The target is a putative chorismate mutase, with this sequence: MDLADIRREIDQVDDELVNLLEKRMELVSQVVAYKQSSGRAILDRAREQAILDKVAAHVENKQYVETIVDSFADLMRHSREYQNKNLS

The binder is an antibody Fv that starts as: VH: EVQLVESGAEVKKPGSSVKVSCKASGDYFRYAAISWVRQAPGQGLEWMGGILPVLGLINYAQKFQGRVTITADESTSTAYMELSSLRSEDTAVYYCARQLLAFIKALDPNLERFVWGQGTTVTVSS VL: QSALTQPASVSGSLGQSVTISCTGSSSDMGDDNIVSWYQQHPGKAPNLMIYDGKRQSGVSNRFSGSKSGNTASLTISGLQAEDEADYYCSSESSNSWEVFGGGTKLTVL

The two are predicted to dock like this:
Amino acid sequence: MDLADIRREIDQVDDELVNLLEKRMELVSQVVAYKQSSGRAILDRAREQAILDKVAAHVENKQYVETIVDSFADLMRHSREYQNKNLS
Amino acid sequence: EVQLVESGAEVKKPGSSVKVSCKASGDYFRYAAISWVRQAPGQGLEWMGGILPVLGLINYAQKFQGRVTITADESTSTAYMELSSLRSEDTAVYYCARQLLAFIKALDPNLERFVWGQGTTVTVSS
Amino acid sequence: QSALTQPASVSGSLGQSVTISCTGSSSDMGDDNIVSWYQQHPGKAPNLMIYDGKRQSGVSNRFSGSKSGNTASLTISGLQAEDEADYYCSSESSNSWEVFGGGTKLTVL
């Protein structure tokens, strides 16, 4: 497999990733609506820590565990930023 | 095997500030929640605030909001707590405490997930 | 005023059992709150004994933690002289990372 073939396969994975990220943001928007109606705080440190540990447990090739955990941490940080902008 | 090392004791005047450091040994500092907890002489434990670098989280107890600043330097594996506008009631031992994400135990089984520093005594007197 | 209420002191004889209670509001001690127990000997940093009902590595099986309603309990069985210390509960709540009880001095008679 040459570099062009590898890049083509990455592009296909990225298309699926964009679709999943959009679905995730639709669910985050429902969380915003729930928090607005209930007055519940955006931040839930214990939940976010548990999510990262669950992500780590699902990674089969442990060479990637730190990178994948960091990527999810960034997703959650950006999600909190989105929630903060849309609650005020 | 000391995994958290705090800076030395300090004597301060009222109205000044103190900055305490907490250096963690080993890798994985970005996955550590660092809390600051103080204990005045003969009194109980009081949480002041915490930082968790991987998630970009910093929180302060309401009592200290506006007076405490907590930071972390991942390049030196060091957390800092600065308390301003000191009063005699701030005389206490200041502890840092580390809680690693649980998955780190699988990466380095020798790291203690939960560890406390030995404390930094801060005395505020005129 | 501590957010979590503990008795100021408890005592027990060598070989007996004692239970230390820790009570808070539903927001501080509800089903979703993680409760910890710390032991502190004079002049030393606190030592985590129980996290979310689980004994930490190196902690004797004489120590156990439980929680029912808004009350957590630390039970120490087979009391030994070295168990004489201060004991603190704490909880992780949605509003802060940790709130502590006022502490309990255990005296071994």

The site is mostly helical. Hydrophobic L52, A56, V65, V69 and A73 lie among polar Q49, acidic D53, E66 and D70, and basic R45, R77 and R80.

Binder residues carry H: (heavy) or L: (light), target residues have no prefix, and numbering is sequential along each chain. All structures and binding effects here are computed, and would take experiments to confirm.

## Step 1

H:A33, H:F114 and L:I34 make no stable contact, while L:S94 grazes L43. Does H:A33I + H:F114H + L:I34T + L:S94N disrupt association?

Prediction: No, association is about the same. H:I33 brushes R45 and Q49, and L:N94 brushes D44 and A46, while two contacts elsewhere lapse. The starting design remains the running best.

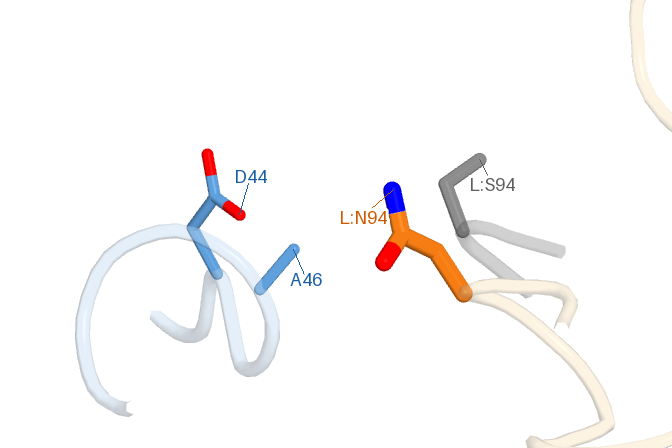
L:S94N near D44 and A46, with the old binder laid onto the new pose, the old side chain gray, the new orange and target residues blue. In every panel, a dashed line is a polar contact in that particular model; some don't hold up in repeat predictions, and the text doesn't count them.

## Step 2

L:S93, in CDR-L3, has no lasting contact. How does L:S93T alter the interaction?

Prediction: It leaves the interaction essentially unaltered. Threonine finds no partner either, and the swap is set aside.

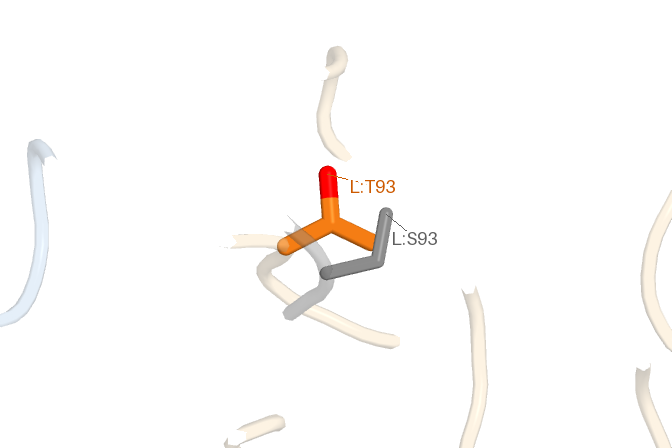
L:S93T, with no target residue close enough to draw.

## Step 3

H:L101, in CDR-H3, rests against Q49 and L52. Does H:L101W leave binding intact?

Prediction: No, it severely impairs binding. The binder cannot be placed reliably, perhaps because the indole ring is too bulky to fit against this helix.

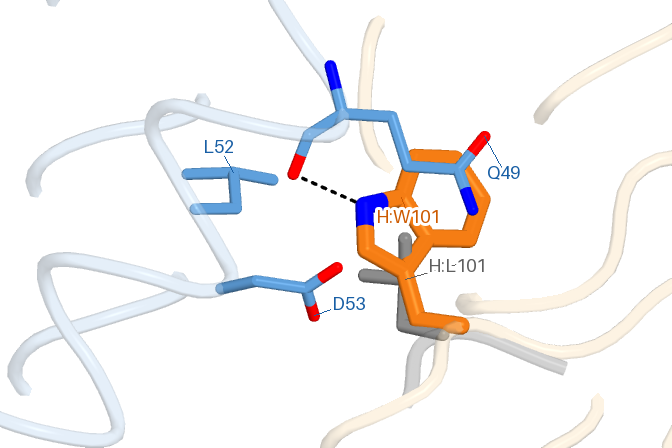
H:L101W beside Q49, L52 and D53.

## Step 4

H:L101 therefore still lies against Q49 and L52. How is the thermodynamic favourability of binding affected by H:L101N?

Prediction: It goes up, giving a new running best. Asparagine hydrogen-bonds to D53 and the backbone of Q49, and nestles against both residues. Its amide, close to leucine in size, probably satisfies polar groups that a hydrocarbon can only cover.

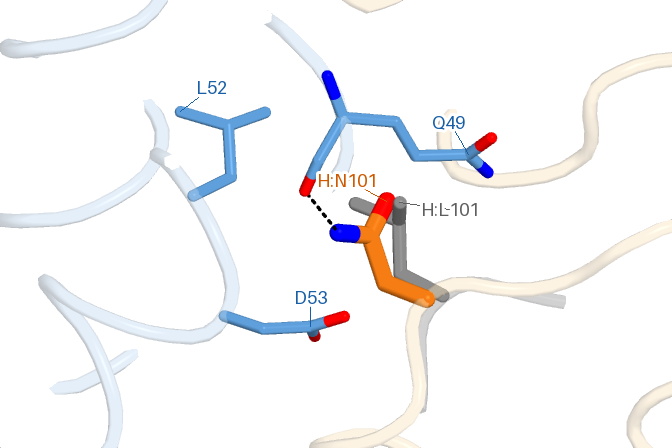
H:L101N beside Q49, L52 and D53.

## Step 5

H:Y31 hydrogen-bonds to D70, and H:N101 to Q49 and D53. H:L55 covers E48, L52, A73 and M76, while H:L57 meets R45 and R80. Any binding penalty from H:Y31R + H:L55R + H:L57Q + H:N101R?

Prediction: Yes, a large one, and no dependable pose emerges. Three long, charged arginines may be hard to accommodate, especially over the hydrophobic patch.

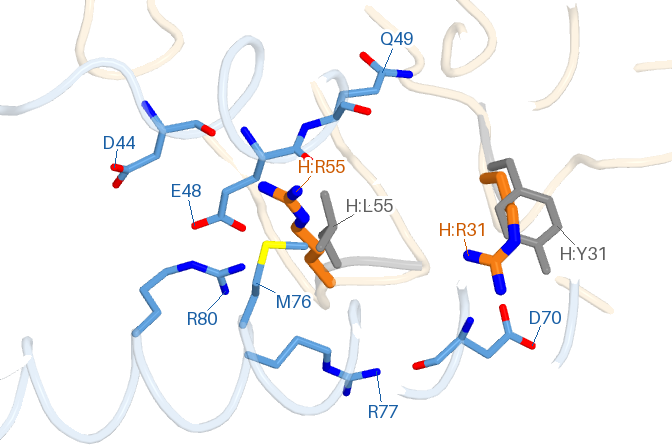
H:L55R and H:Y31R laid onto the earlier pose, near E48, D70, M76, R77 and R80.

## Step 6

H:A33 grazes R45 and Q49, while H:A106 and L:S93 lack stable contacts. Does H:A33W + H:A106I + L:S93T disrupt association?

Prediction: Yes, association is weakened. H:W33 leans on R45 and H:I106 on A56 and K62, but H:L52 leaves R45 and the hydrogen bonds around Q49 and D53 change. These mixed shifts single out no cause.

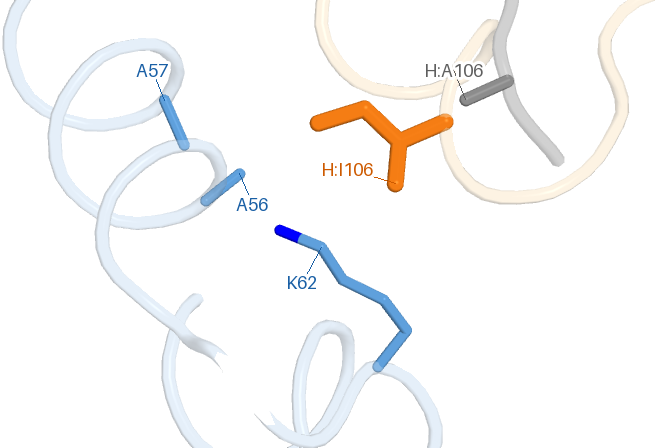
H:A106I beside A56, A57 and K62.

## Step 7

H:L52, in CDR-H2, sits against R45 and Q49, which H:A33 only brushes, and L:S93 is unengaged. How does H:A33W + H:L52I + L:S93T alter the interaction?

Prediction: The interaction is enhanced, and all three swaps join the running best. H:W33 and H:I52 press against R45, and L:T93 adds a backbone hydrogen bond to it, although H:N101 loses its bond to D53. Step 6 shares two of these swaps, so branched H:I52 may fit better than leucine alongside the tryptophan, though the designs also differ at H:106.

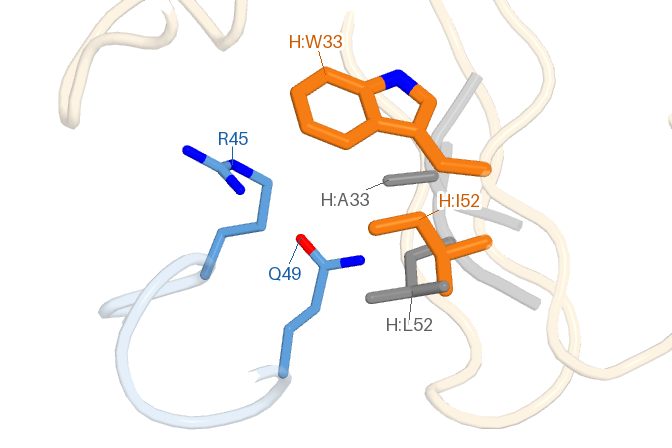
H:L52I and H:A33W beside R45 and Q49.

## Step 8

H:R30 forms a salt bridge with D70, H:W33 covers R45, and H:P53 skims R77. Does H:R30H + H:W33P + H:P53W leave binding intact?

Prediction: No, it greatly impairs binding. H:H30 offers D70 only a hydrogen bond, H:P33 leaves R45, and H:W53 finds no partner. Losing both charge pairing and aromatic packing is a plausible cause, and moving prolines may also reshape the loops.

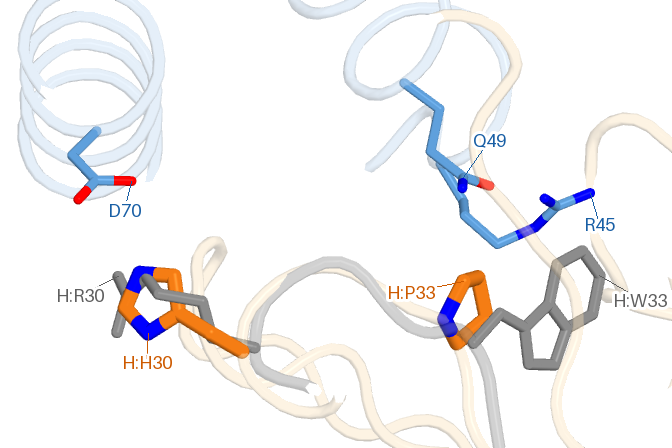
H:R30H and H:W33P with R45, Q49 and D70.

## Step 9

H:W33 and L:W97 both lie against R45, while H:K105 has no stable contact. How is the favourability of binding affected by H:W33L + H:K105L + L:W97K?

Prediction: It goes down sharply, despite salt bridges gained elsewhere. H:L33 still reaches R45, but L:K97 does not, and L:T93 loses its bond. Arginine probably prefers broad aromatic neighbours to another positive charge.

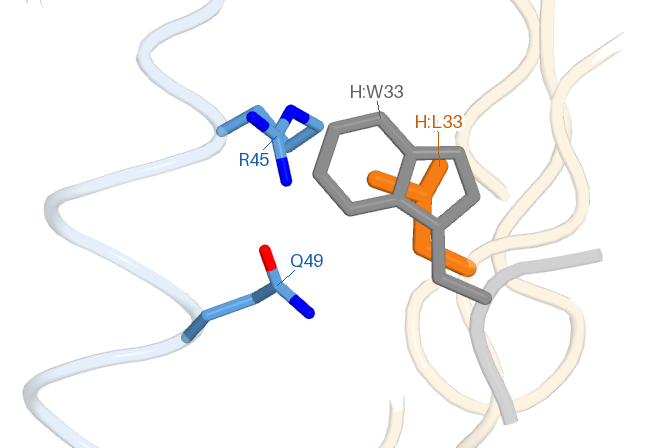
H:W33L beside R45 and Q49.

## Step 10

H:I52 contacts R45 and Q49, while backbone hydrogen bonds link H:V54 to R77 and L:T93 to R45. Any binding penalty from H:I52N + H:V54Q + L:T93E?

Prediction: Yes, a heavy one. There is no reliable pose to read, but making two hydrophobic CDR-H2 residues polar may undermine that loop's packing.

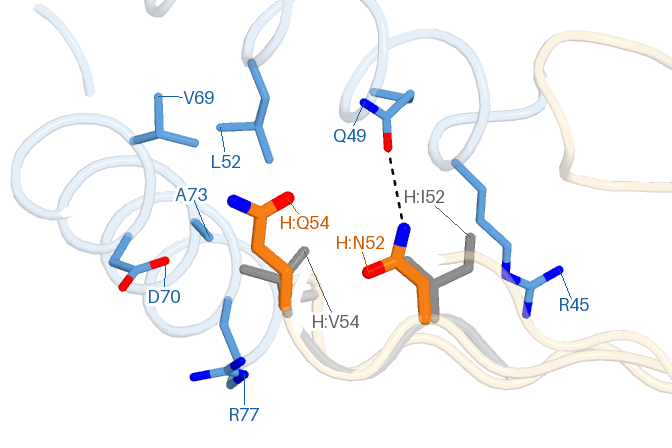
H:V54Q and H:I52N near R45, Q49, A73 and R77.

## Step 11

H:W33, H:I52 and L:T93 all engage R45, and H:N101 hydrogen-bonds to the Q49 backbone. Does H:W33L + H:I52L + H:N101L + L:T93D disrupt association?

Prediction: Yes, association is weakened. H:L33 stays on R45, but H:L52 only grazes Q49 and L:D93 hardly reaches R45. H:L101 returns to plain packing against Q49 and L52. Lost hydrogen bonds and a looser fit likely outweigh the contacts gained elsewhere.

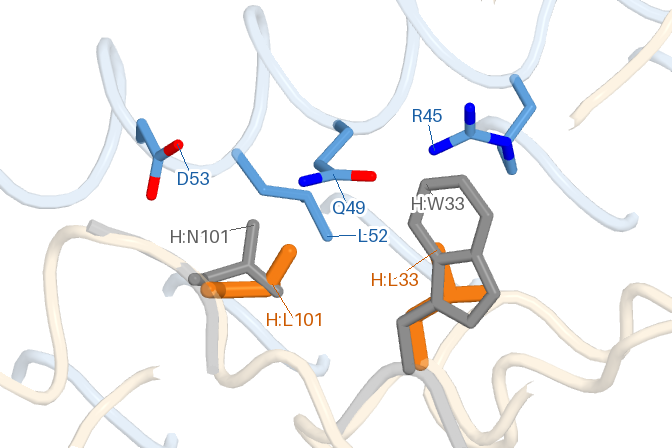
H:N101L and H:W33L with R45, Q49, L52 and D53.

## Step 12

H:W33, H:I52 and L:W97 cluster around R45, while L:I34 is unengaged. How does H:W33L + H:I52L + L:I34T + L:W97Y alter the interaction?

Prediction: The interaction is greatly diminished. Both leucines keep contact, but L:Y97 and L:T34 have no stable partner, and L:T93 loses its bond to R45. As in step 9, both tryptophans are gone, suggesting that smaller side chains cradle this arginine poorly.

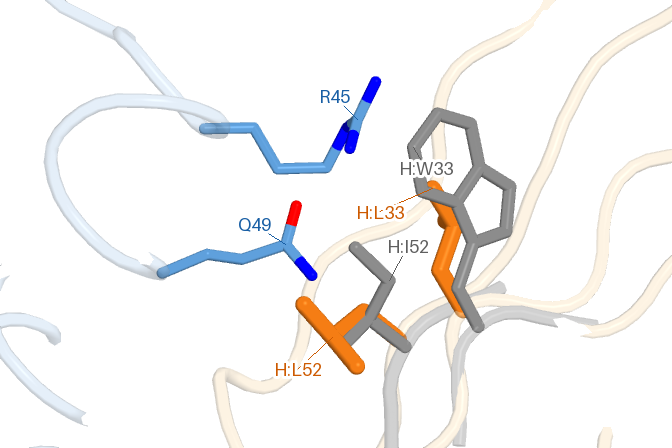
H:I52L and H:W33L beside R45 and Q49.

## Step 13

H:R30 pairs with D70, H:L55 covers E48, L52 and A73, and H:L107 meets V65. Does H:R30G + H:L55F + H:L107P leave binding intact?

Prediction: No, binding suffers badly, and the pose is uncertain. Glycine cannot form the salt bridge, phenylalanine may crowd its patch, and proline may distort CDR-H3. Their separate effects are unknown.

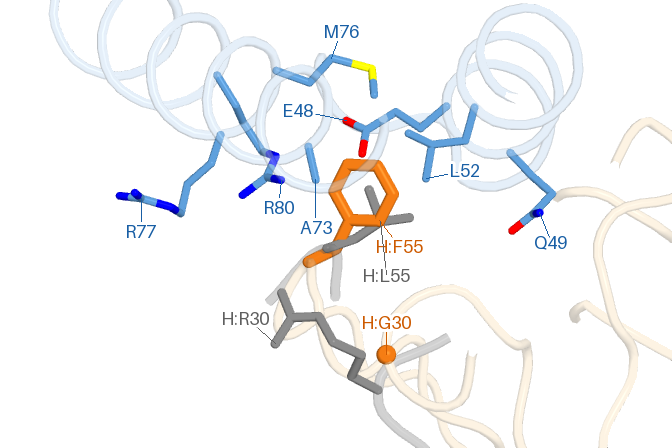
H:L55F and H:R30G with E48, L52, A73, M76 and R80.

## Step 14

H:W33 rests on R45, H:L55 on E48, L52 and A73, and H:A102 makes a backbone hydrogen bond to D53. How is the favourability of binding affected by H:W33Q + H:L55Q + H:A102D?

Prediction: It falls steeply. H:Q33 hydrogen-bonds to R45 and H:Q55 to E48, while H:D102 keeps the backbone bond but puts a negative charge beside D53. Repulsion and reduced hydrophobic burial probably cost more than the new bonds repay.

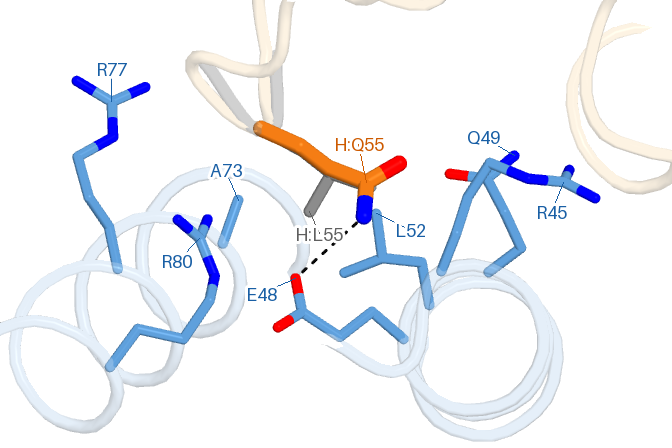
H:L55Q near E48, L52, A73 and R80.

## Step 15

The running best still dates from step 7. Its H:Y28 grazes E66, while H:I104, H:A106 and L:E98 lack stable contacts. Any binding penalty from H:Y28K + H:I104V + H:A106I + L:E98Y?

Prediction: None; it's a bonus, and all four swaps carry forward. H:K28 forms a salt bridge with E66 and H:I106 leans on K62, while H:V104 and L:Y98 stay unengaged. H:Y31 gains a hydrogen bond to E66, and H:N101 regains one to D53. Better pairing with these acids is a likely contributor, though no swap is isolated and H:I106 also appears in the weaker step 6.

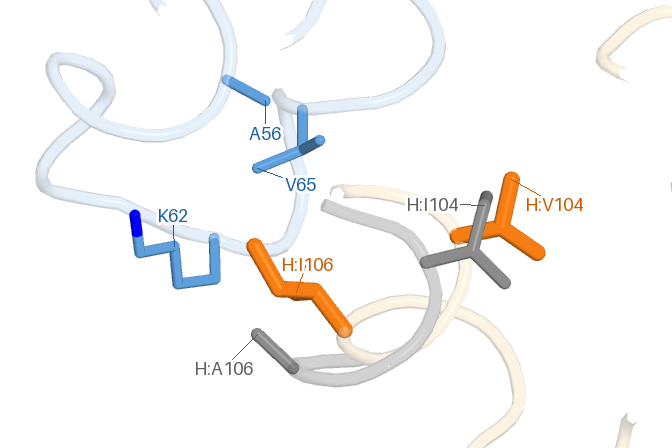
H:A106I and H:I104V with A56, K62 and V65.

## Step 16

H:R30 pairs with D70, H:Y31 hydrogen-bonds to E66 and D70, and H:N101 to Q49 and D53. Does H:R30Y + H:Y31K + H:N101S disrupt association?

Prediction: Yes, severely, leaving no trustworthy pose. Tyrosine lacks the arginine's charge, lysine lacks the tyrosine's ring, and serine may be too short to bridge Q49 and D53.

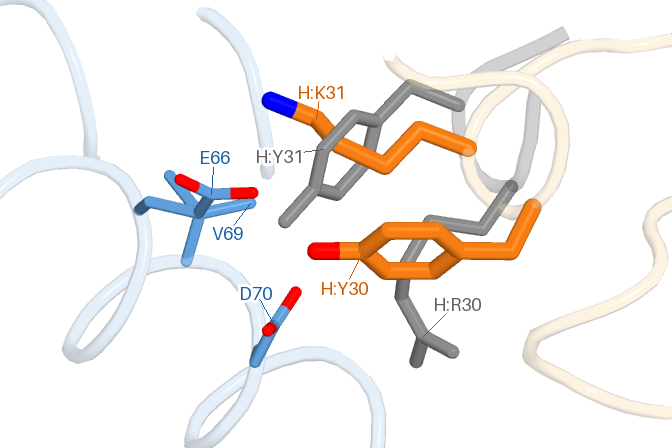
H:Y31K and H:R30Y laid onto the earlier pose, near E66, V69 and D70.

## What the target wants

The overall best comes from step 15, retains the swaps of steps 4 and 7, and is predicted to bind far better than the start, with a confidently modelled interface. Its sequence is: VH: EVQLVESGAEVKKPGSSVKVSCKASGDKFRYAWISWVRQAPGQGLEWMGGIIPVLGLINYAQKFQGRVTITADESTSTAYMELSSLRSEDTAVYYCARQLNAFVKILDPNLERFVWGQGTTVTVSS VL: QSALTQPASVSGSLGQSVTISCTGSSSDMGDDNIVSWYQQHPGKAPNLMIYDGKRQSGVSNRFSGSKSGNTASLTISGLQAEDEADYYCSSETSNSWYVFGGGTKLTVL

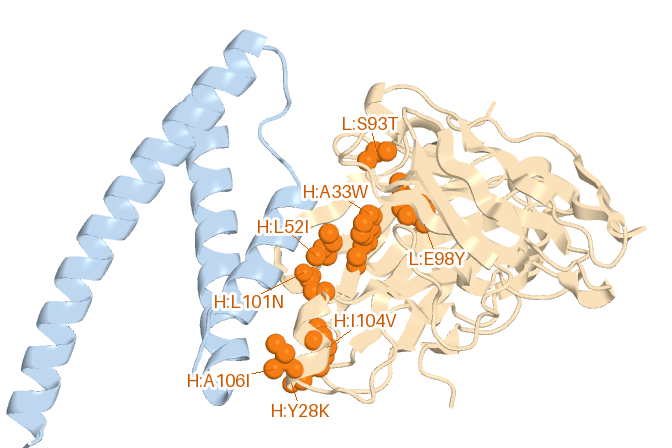
The whole final complex, with the target pale blue, the binder pale orange and side chains that differ from the start as orange spheres.

The predictions favour a compact amide at H:101, bonding to Q49 and D53, which is the only gain traced to a single swap. Next to it, H:A102 and H:F103 make backbone hydrogen bonds to D53, and H:F103 and H:L107 cover the hydrophobic stretch of L52, A56, V65 and V69.

The other preferences are inferred from combined swaps. Around R45, the predictions favour tryptophans at H:33 and L:97, supported by H:I52 and L:T93. Opposite E66 and D70, they favour positive H:K28 and H:R30 with hydrogen-bonding H:Y31, and over L52 and A73, a leucine at H:55.

They disfavour bulk at H:101 and, less directly, an acid at H:102, polar replacements in hydrophobic CDR-H2, losing the arginine at H:30, and giving up the tryptophans around R45.